# Side-chain swaps in a minibinder against a polymer-forming protein

The target is a polymer-forming protein from Marivita hallyeonensis, possibly a single domain of it.

Target sequence: MMNEKIEGDCILNSDEKITGLVVGSLTIPTGVHCELNGTVTSDVIAELGATVAINGTVGGNLISSGAEVDVRGVISGKIIDKSDTMSVRVHSGAVVSGERKP

Starting design: SIEEKMLKLYKKLIELFEKGDKEGLREFKVEVSKEILKFVKIHEEKPEEVAEKDIFQLLALNVGGVENYKILEKQ

Predicted structure:
């Protein structure tokens, strides 16, 4: 569980529940499971084979290369799904301010 | 003041949860999310107006909103 402020881009190396602040981007690598309850001020980048629950805030874009993503929080930017697998799910409680592609 | 804003947000979170207001909690987390991003920008530009601790208070509210929404969603 990450409860602290991280300045700069963050790449996970193990499963995490993030409750703190990332001032930068967050990358969730293949095989990593992330529950984002805190805030990432820039992009969230989910690699193929990652599993991500976005319950908190993304200040930038959600970029998925085929990850399993569930969005229940707030994405201020766009959802960019590079895989066409429809594995990014936007739930009824979520807000996505930008355009989804696709 | 920032302290007054935080008190109002804490009271709102408690009220929404006690009422079982799922839509209110969804709107609450949107409101808090916007405030977090705003406070981060202000802190970077004018750190004497918004301290790091103020941002973390908002993060705690957001976590509370997320957890409370999850509880009500299961009902």
């Amino acid at each position: 569980m990450m409860n602290e402020k991280i300045e700069g881009d963050c790449i996970l190396n193990s499963d995490e529940k993030i409750t703190g602040l990332v001032v930068g981007s967050l990358t969730i690598p293949t095989g990593v499971h992330c529950e984002l309850n805190g805030t990432v001020t820039s992009d969230v980048i989910a690699e193929l084979g990652a599993t991500v629950a976005i319950n908190g805030t993304v200040g930038g874009n959600l970029i998925s290369s085929g990850a399993e993503v569930d969005v229940r929080g707030v994405i201020s930017g766009k959802i960019i799904d590079k895989s066409d697998t429809m594995s990014v799910r936007v739930h009824s409680g979520a807000v996505v301010s930008g355009e989804r592609k696709p | 003041s920032i302290e007054e804003k935080m008190l109002k947000l804490y009271k709102k979170l408690i009220e929404l949860f006690e009422k079982g207001d799922k839509e209110g909690l969804r709107e609450f987390k949107v409101e808090v999310s916007k405030e977090i991003l705003k406070f981060v920008k202000i802190h970077e530009e004018k750190p004497e107006e918004v301290a790091e601790k103020d941002i973390f208070q908002l993060l705690a509210l957001n976590v509370g909103g997320v957890e409370n929404y999850k509880i009500l969603e299961k009902q």

Every structure and every effect on binding described here is a computed prediction rather than a measurement.

## The second helix and the target's loops

Trial 1 makes the swap V30I in the binder's second helix, and predicted affinity is essentially unchanged. V30 rests against the target's V74 and V95, whereas isoleucine keeps only V95. Both side chains are branched and nonpolar, and the extra carbon appears to add nothing useful. The starting sequence remains the working design.

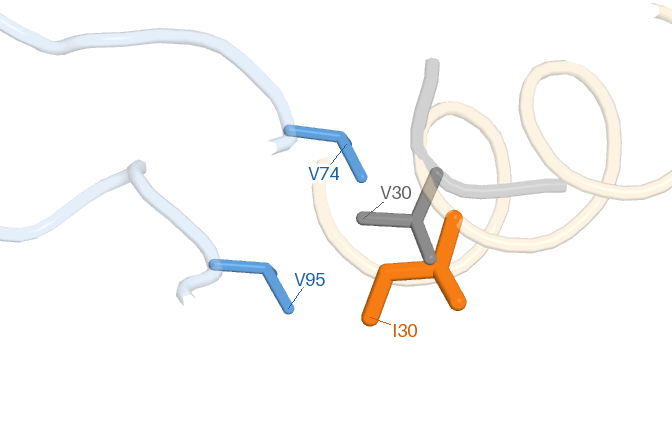
V30I is shown beside the target's V74 and V95, with the old side chain gray, the new one orange and target residues blue. The close-ups each come from a single predicted structure, whose polar contacts are dashed; the discussion ignores those that don't recur across predictions.

In trial 2, I36S/H43Q is a far poorer predicted binder. I36 lies against the target's T39, while H43, further along the second helix, only grazes the target's K5. The variant has no reliable pose, so its contacts cannot be read. Serine gives up most of isoleucine's nonpolar surface, but the glutamine could equally be responsible, and neither swap is kept.

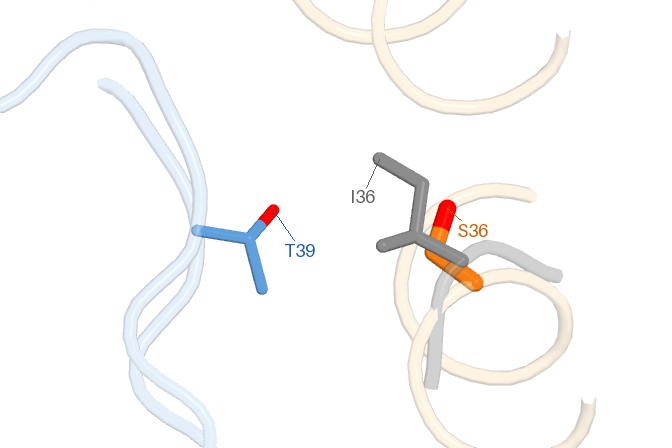
I36S is shown with the target's T39.

## The face of the third helix

Trial 3 introduces V63F/K70R in the third helix, and predicted affinity rises. V63 touches the target's T19; the larger phenylalanine lies instead on N37, whose flat amide can suit an aromatic ring. K70 forms a salt bridge with the target's E35, which R70 lacks in this model, sitting near the like charge of the target's R72.

Elsewhere, the binder's R26 gains contact with V95, and its Y69 settles against S92 and hydrogen-bonds to the backbone of G93, although its L59 leaves L21. These gains may outweigh the less favorable charge pairing, but neither swap can be credited alone. Both enter the working design.

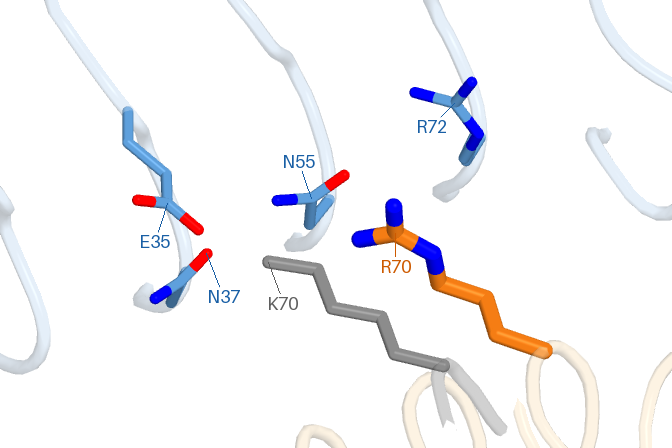
K70R is shown among the target's E35, N37, N55 and R72.

With I36H/F56T, in trial 4, predicted affinity falls sharply. The swaps replace the isoleucine on the target's T39 and the ring that covers the target's E4 and K5, and no dependable pose emerges. Both make a nonpolar contact more polar, which may explain the loss without showing how it divides. The pair is dropped.

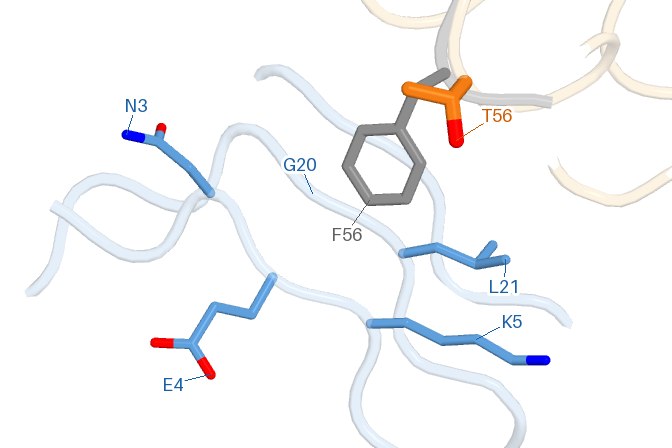
F56T is shown with the target's N3, E4, K5, G20 and L21.

Trial 5 takes F56T alone, and this variant is predicted to bind much more weakly. Phenylalanine can lie along the hydrocarbon portions of the target's E4 and K5, whereas the short threonine holds no stable contact. The binder's V40 also loses V23 and T41, and its Y69 loses the hydrogen bond to G93. New contacts from R26 to the target's A94 backbone and from L59 to T39 evidently do not compensate. F56 stays, and this swap could by itself account for trial 4.

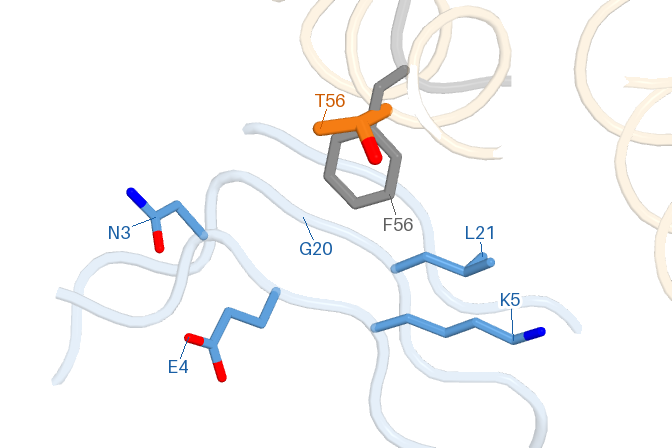
The single swap F56T is shown near the target's N3, E4, K5, G20 and L21.

## Contacts from K5 to the S92–V95 loop of the target

The K29W/L37Y variant of trial 6 is far inferior by the score. In the second helix, K29 donates hydrogen bonds to the backbone of the target's R72 and G93, and L37 fits against T41 and G59. The variant cannot be placed with confidence. Tryptophan lacks lysine's flexible, charged tip, and tyrosine may be too bulky where a glycine lets the helix approach closely. Both are discarded.

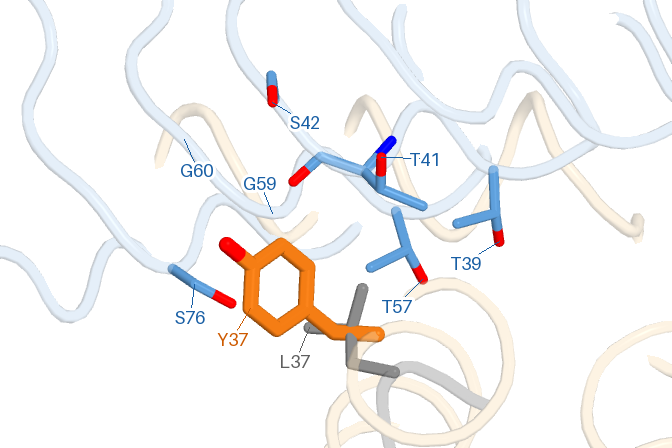
L37Y, with the variant laid onto the earlier design's pose, is shown with the target's T39, T41, S42, T57, G59, G60 and S76.

Predicted affinity decreases steeply in trial 7, which combines E52A/Y69L in the third helix. E52 lies against the target's K5 and forms a salt bridge with it, while Y69 contacts S92 and G93 and bonds to the latter's backbone. Neither replacement side chain can make such polar interactions. With the variant's pose uncertain, the cost cannot be assigned to either swap, and the working design stands.

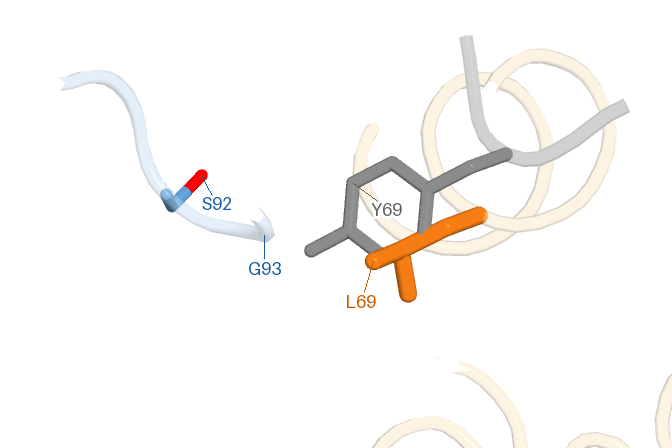
Y69L is shown beside the target's S92 and G93.

Trial 8, H43D, gives a much poorer predicted binder. H43 makes only marginal contact with the target's K5, and an aspartate might be expected to attract that lysine, yet no trustworthy pose results. The contacts do not explain so large a loss. Histidine is retained, and since this position is sensitive on its own, trial 2 cannot simply be blamed on I36S.

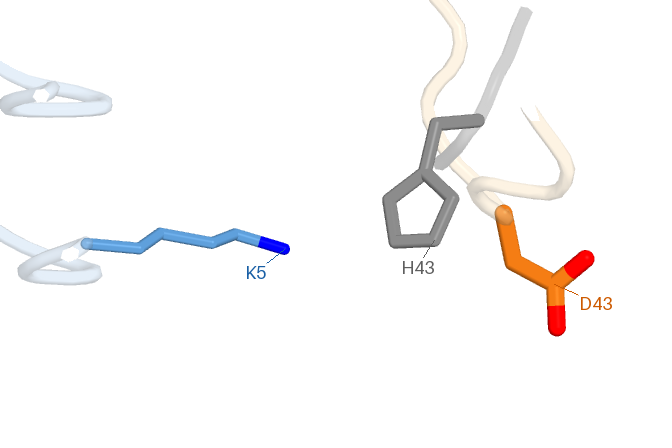
H43D, with the variant laid onto the earlier design's pose, is shown with the target's K5.

In trial 9, R26K/L37K is predicted to bind far more weakly. R26 rests on the target's G93 and V95, and L37 on T41 and G59; the variant's placement is too uncertain for comparison. Lysine preserves the charge at position 26 but brings a new one to position 37, where shielding it from water could be costly. Neither swap is tested alone, and neither is kept.

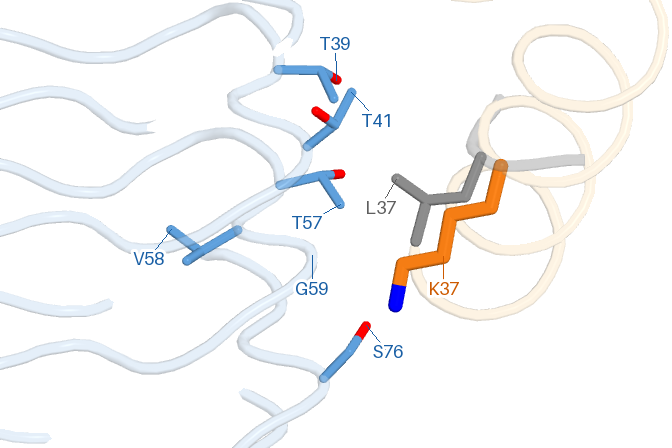
L37K, with the variant laid onto the earlier design's pose, is shown with the target's T39, T41, T57, V58, G59 and S76.

Trial 10 places V66I/E73P toward the end of the third helix, and predicted affinity falls a long way. V66 touches the target's N55 and E73 hydrogen-bonds to S92, but neither replacement keeps a lasting contact. The binder's Y69 also comes away from S92 and G93, while its F56 picks up N3. Proline cannot donate a helical backbone hydrogen bond and may disturb this end of the helix, although isoleucine could contribute too. The pair is set aside.

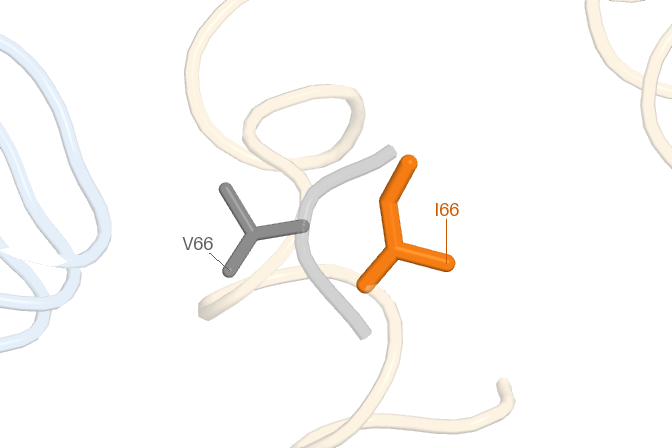
V66I is shown with the old binder laid onto the new pose, and no target residue is close enough to be drawn.

For E52H, in trial 11, predicted affinity decreases. Histidine still lies against the target's K5 but forms no salt bridge, and the binder's F56 loses its own contact with that lysine. The glutamate's charge therefore seems to matter, perhaps also by holding K5 within reach of the ring. E52 remains.

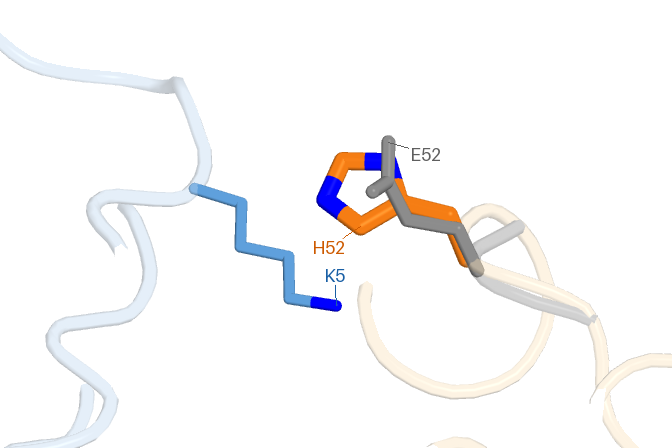
E52H is shown next to the target's K5.

Trial 12 pairs K29M/S33P and is much inferior by the score. Methionine cannot reproduce the bonds from K29 to the target's R72 and G93 backbone. Proline removes the hydroxyl through which S33, nestled against the target's T57 and V74, bonds to T57, and it may also kink the second helix. No convincing pose is found to separate these explanations, and the working design is unchanged.

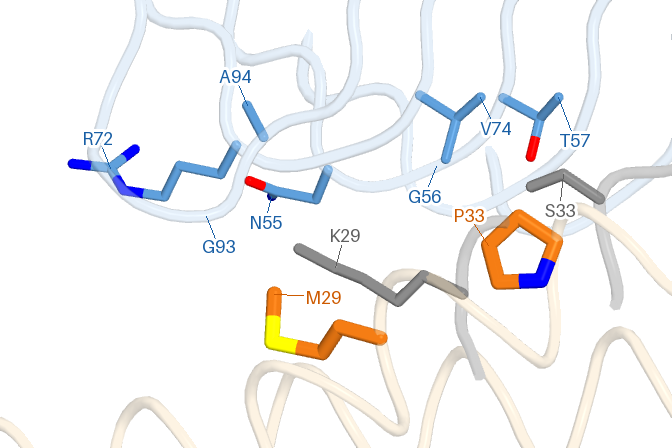
S33P and K29M are shown with the target's N55, G56, T57, R72, V74, G93 and A94.

The single swap E73L, in trial 13, yields a poorer predicted binder and is not adopted. Leucine loses the glutamate's hydrogen bond to the target's S92 and finds no stable substitute. The binder's V66 also leaves N55, though its R26 gains a bond to the A94 backbone. Because leucine suits helices, this suggests that the polar contact helps in this design, and that helix disruption need not be the whole explanation for trial 10.

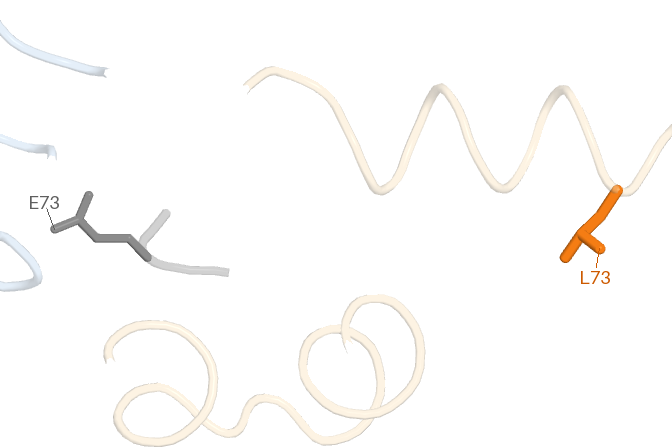
E73L is shown with the old binder laid onto the new pose, and no target residue lies near enough to be drawn.

## The target's N37–T39 loop and the flanking contacts

Trial 14 makes N62Q in the third helix, and the design is predicted to bind more tightly. N62 hydrogen-bonds only to the target's T57. Glutamine keeps that bond, adds bonds to T39 and to the backbone of N37 and G38, and lies against G56. One extra methylene apparently carries the amide far enough to bridge neighboring loops of the target.

The binder's R26 also gains a bond to the A94 backbone and its L59 reaches G38, while its R70 no longer sits close to the target's R72. Y69 loses its S92 contact and its bond to G93. Q62 joins the working design.

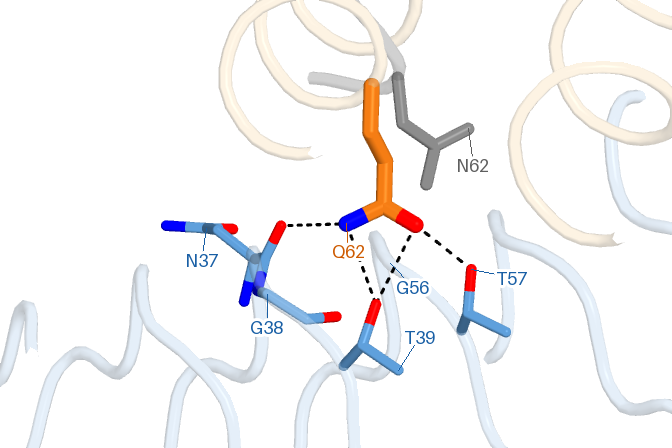
N62Q is shown among the target's N37, G38, T39, G56 and T57.

In trial 15, K29R/F56Y lowers predicted affinity greatly, conservative though both swaps are. Arginine keeps the bond to the target's R72 backbone but not to G93, and the nearby binder residue R26 loses A94 and V95. Tyrosine bonds to the backbone of the target's K5 in place of phenylalanine's packing on E4 and K5. Both sites may depend on exact shape, but the shares of the loss are unknown. Neither swap is carried forward.

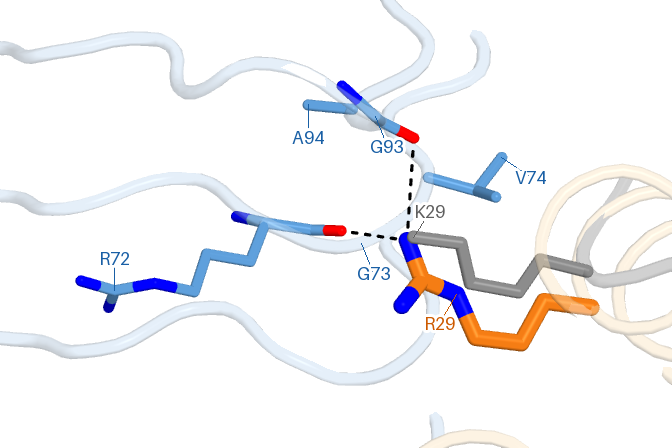
K29R is shown with the target's R72, G73, V74, G93 and A94.

Trial 16, K29E/F63M, is also a far poorer predicted binder. Glutamate cannot donate lysine's hydrogen bonds to backbone carbonyls, and it makes no persistent contact. The binder's R26 bonds to the target's R72 backbone instead, giving up A94 and V95. Methionine touches the target's T19 rather than N37, and Q62 loses its bond to N37. Either disruption could be important, so K29 and F63 both stay.

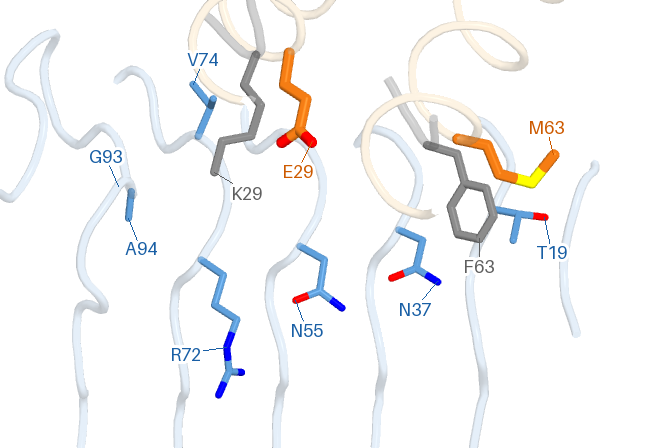
K29E and F63M are shown with the target's T19, N37, N55, R72, V74, G93 and A94.

With M6F/Y69M, in trial 17, predicted affinity increases. Position 6, in the first helix, has no stable target contact with either side chain, and M69 gives up the tyrosine's remaining contact with the target's G93. The gains lie elsewhere: the binder's K29 now rests on V74, and its F63 adds T19. Altered packing within the binder might seat the helices better, but the contacts offer no direct explanation and neither swap is isolated. Both pass into the working design.

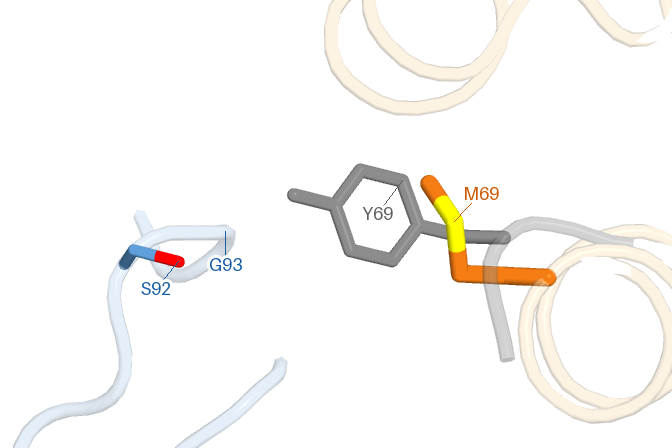
Y69M is shown beside the target's S92 and G93.

Trial 18 makes E44K/L59A, and predicted affinity falls markedly. In the second helix, lysine lies against the target's V23, which E44 scarcely reaches. In the third, L59 covers the target's G20, whereas alanine merely brushes N37 and T39. The binder's I55 and F56 gain contacts with L21 and G20, and Q62 bonds to the T57 backbone, but K29 loses V74, S33 its bond to T57, and L37 its contact with T41. The binder may shift to fill the space left by leucine, although the charge reversal could also matter. The pair is not kept.

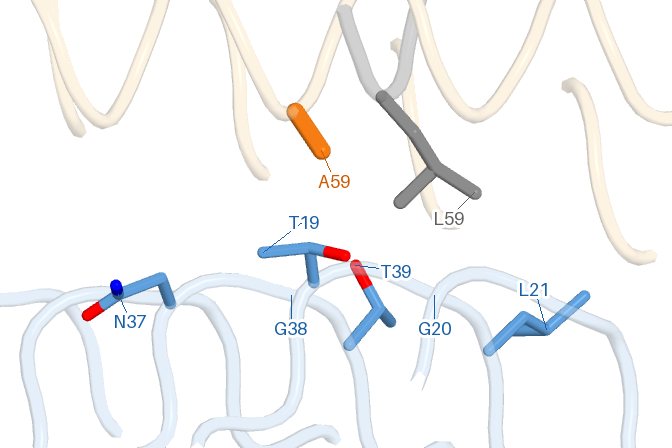
L59A is shown with the target's T19, G20, L21, N37, G38 and T39.

## The interface as a whole

The best design is that of trial 17, which carries M6F/N62Q/V63F/Y69M/K70R and is a far better predicted binder than the start. In its confidently modelled interface, the binder's R70 forms a salt bridge with the target's E35, and its H43 hydrogen-bonds to K5.

Final design: SIEEKFLKLYKKLIELFEKGDKEGLREFKVEVSKEILKFVKIHEEKPEEVAEKDIFQLLALQFGGVENMRILEKQ

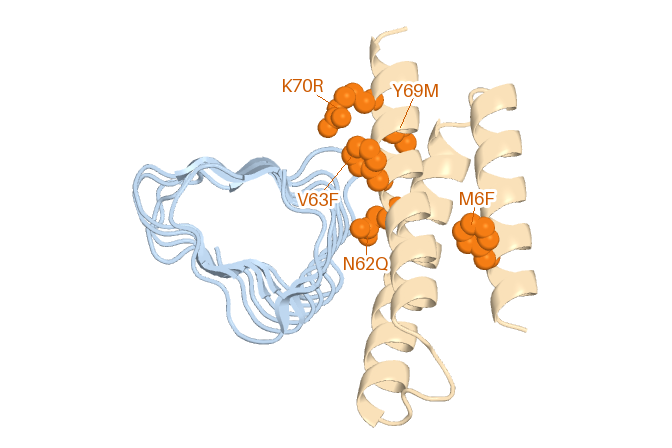
The whole final complex is shown with the target pale blue, the binder pale orange and the side chains that differ from the start as orange spheres.

The predictions favor a binder whose second and third helices combine close packing with well-placed polar groups. Single swaps give the firmest guidance: glutamine at position 62 to bridge the target's N37–T39 and G56–T57 loops, phenylalanine at 56 over E4 and K5, glutamate at 52 to pair with K5, and histidine rather than aspartate at 43. Glutamate is also preferred to leucine at 73, although its bond to S92 is not seen in the final model. Position 30 accepts valine or isoleucine.

Evidence from paired swaps is less certain. It favors the binder's K29 as a donor to the target's R72 and G93 backbone, the small hydroxyl-bearing S33 against T57, and aliphatic side chains at 36, 37 and 59 over T39, T41 and the exposed glycines. It also supports keeping R26 and V66, along with the pairs F63/R70 and F6/M69. The predictions argue against prolines in the contacting helices, against shrinking the nonpolar contacts or making them polar, and against assuming that a chemically similar side chain will preserve the fit.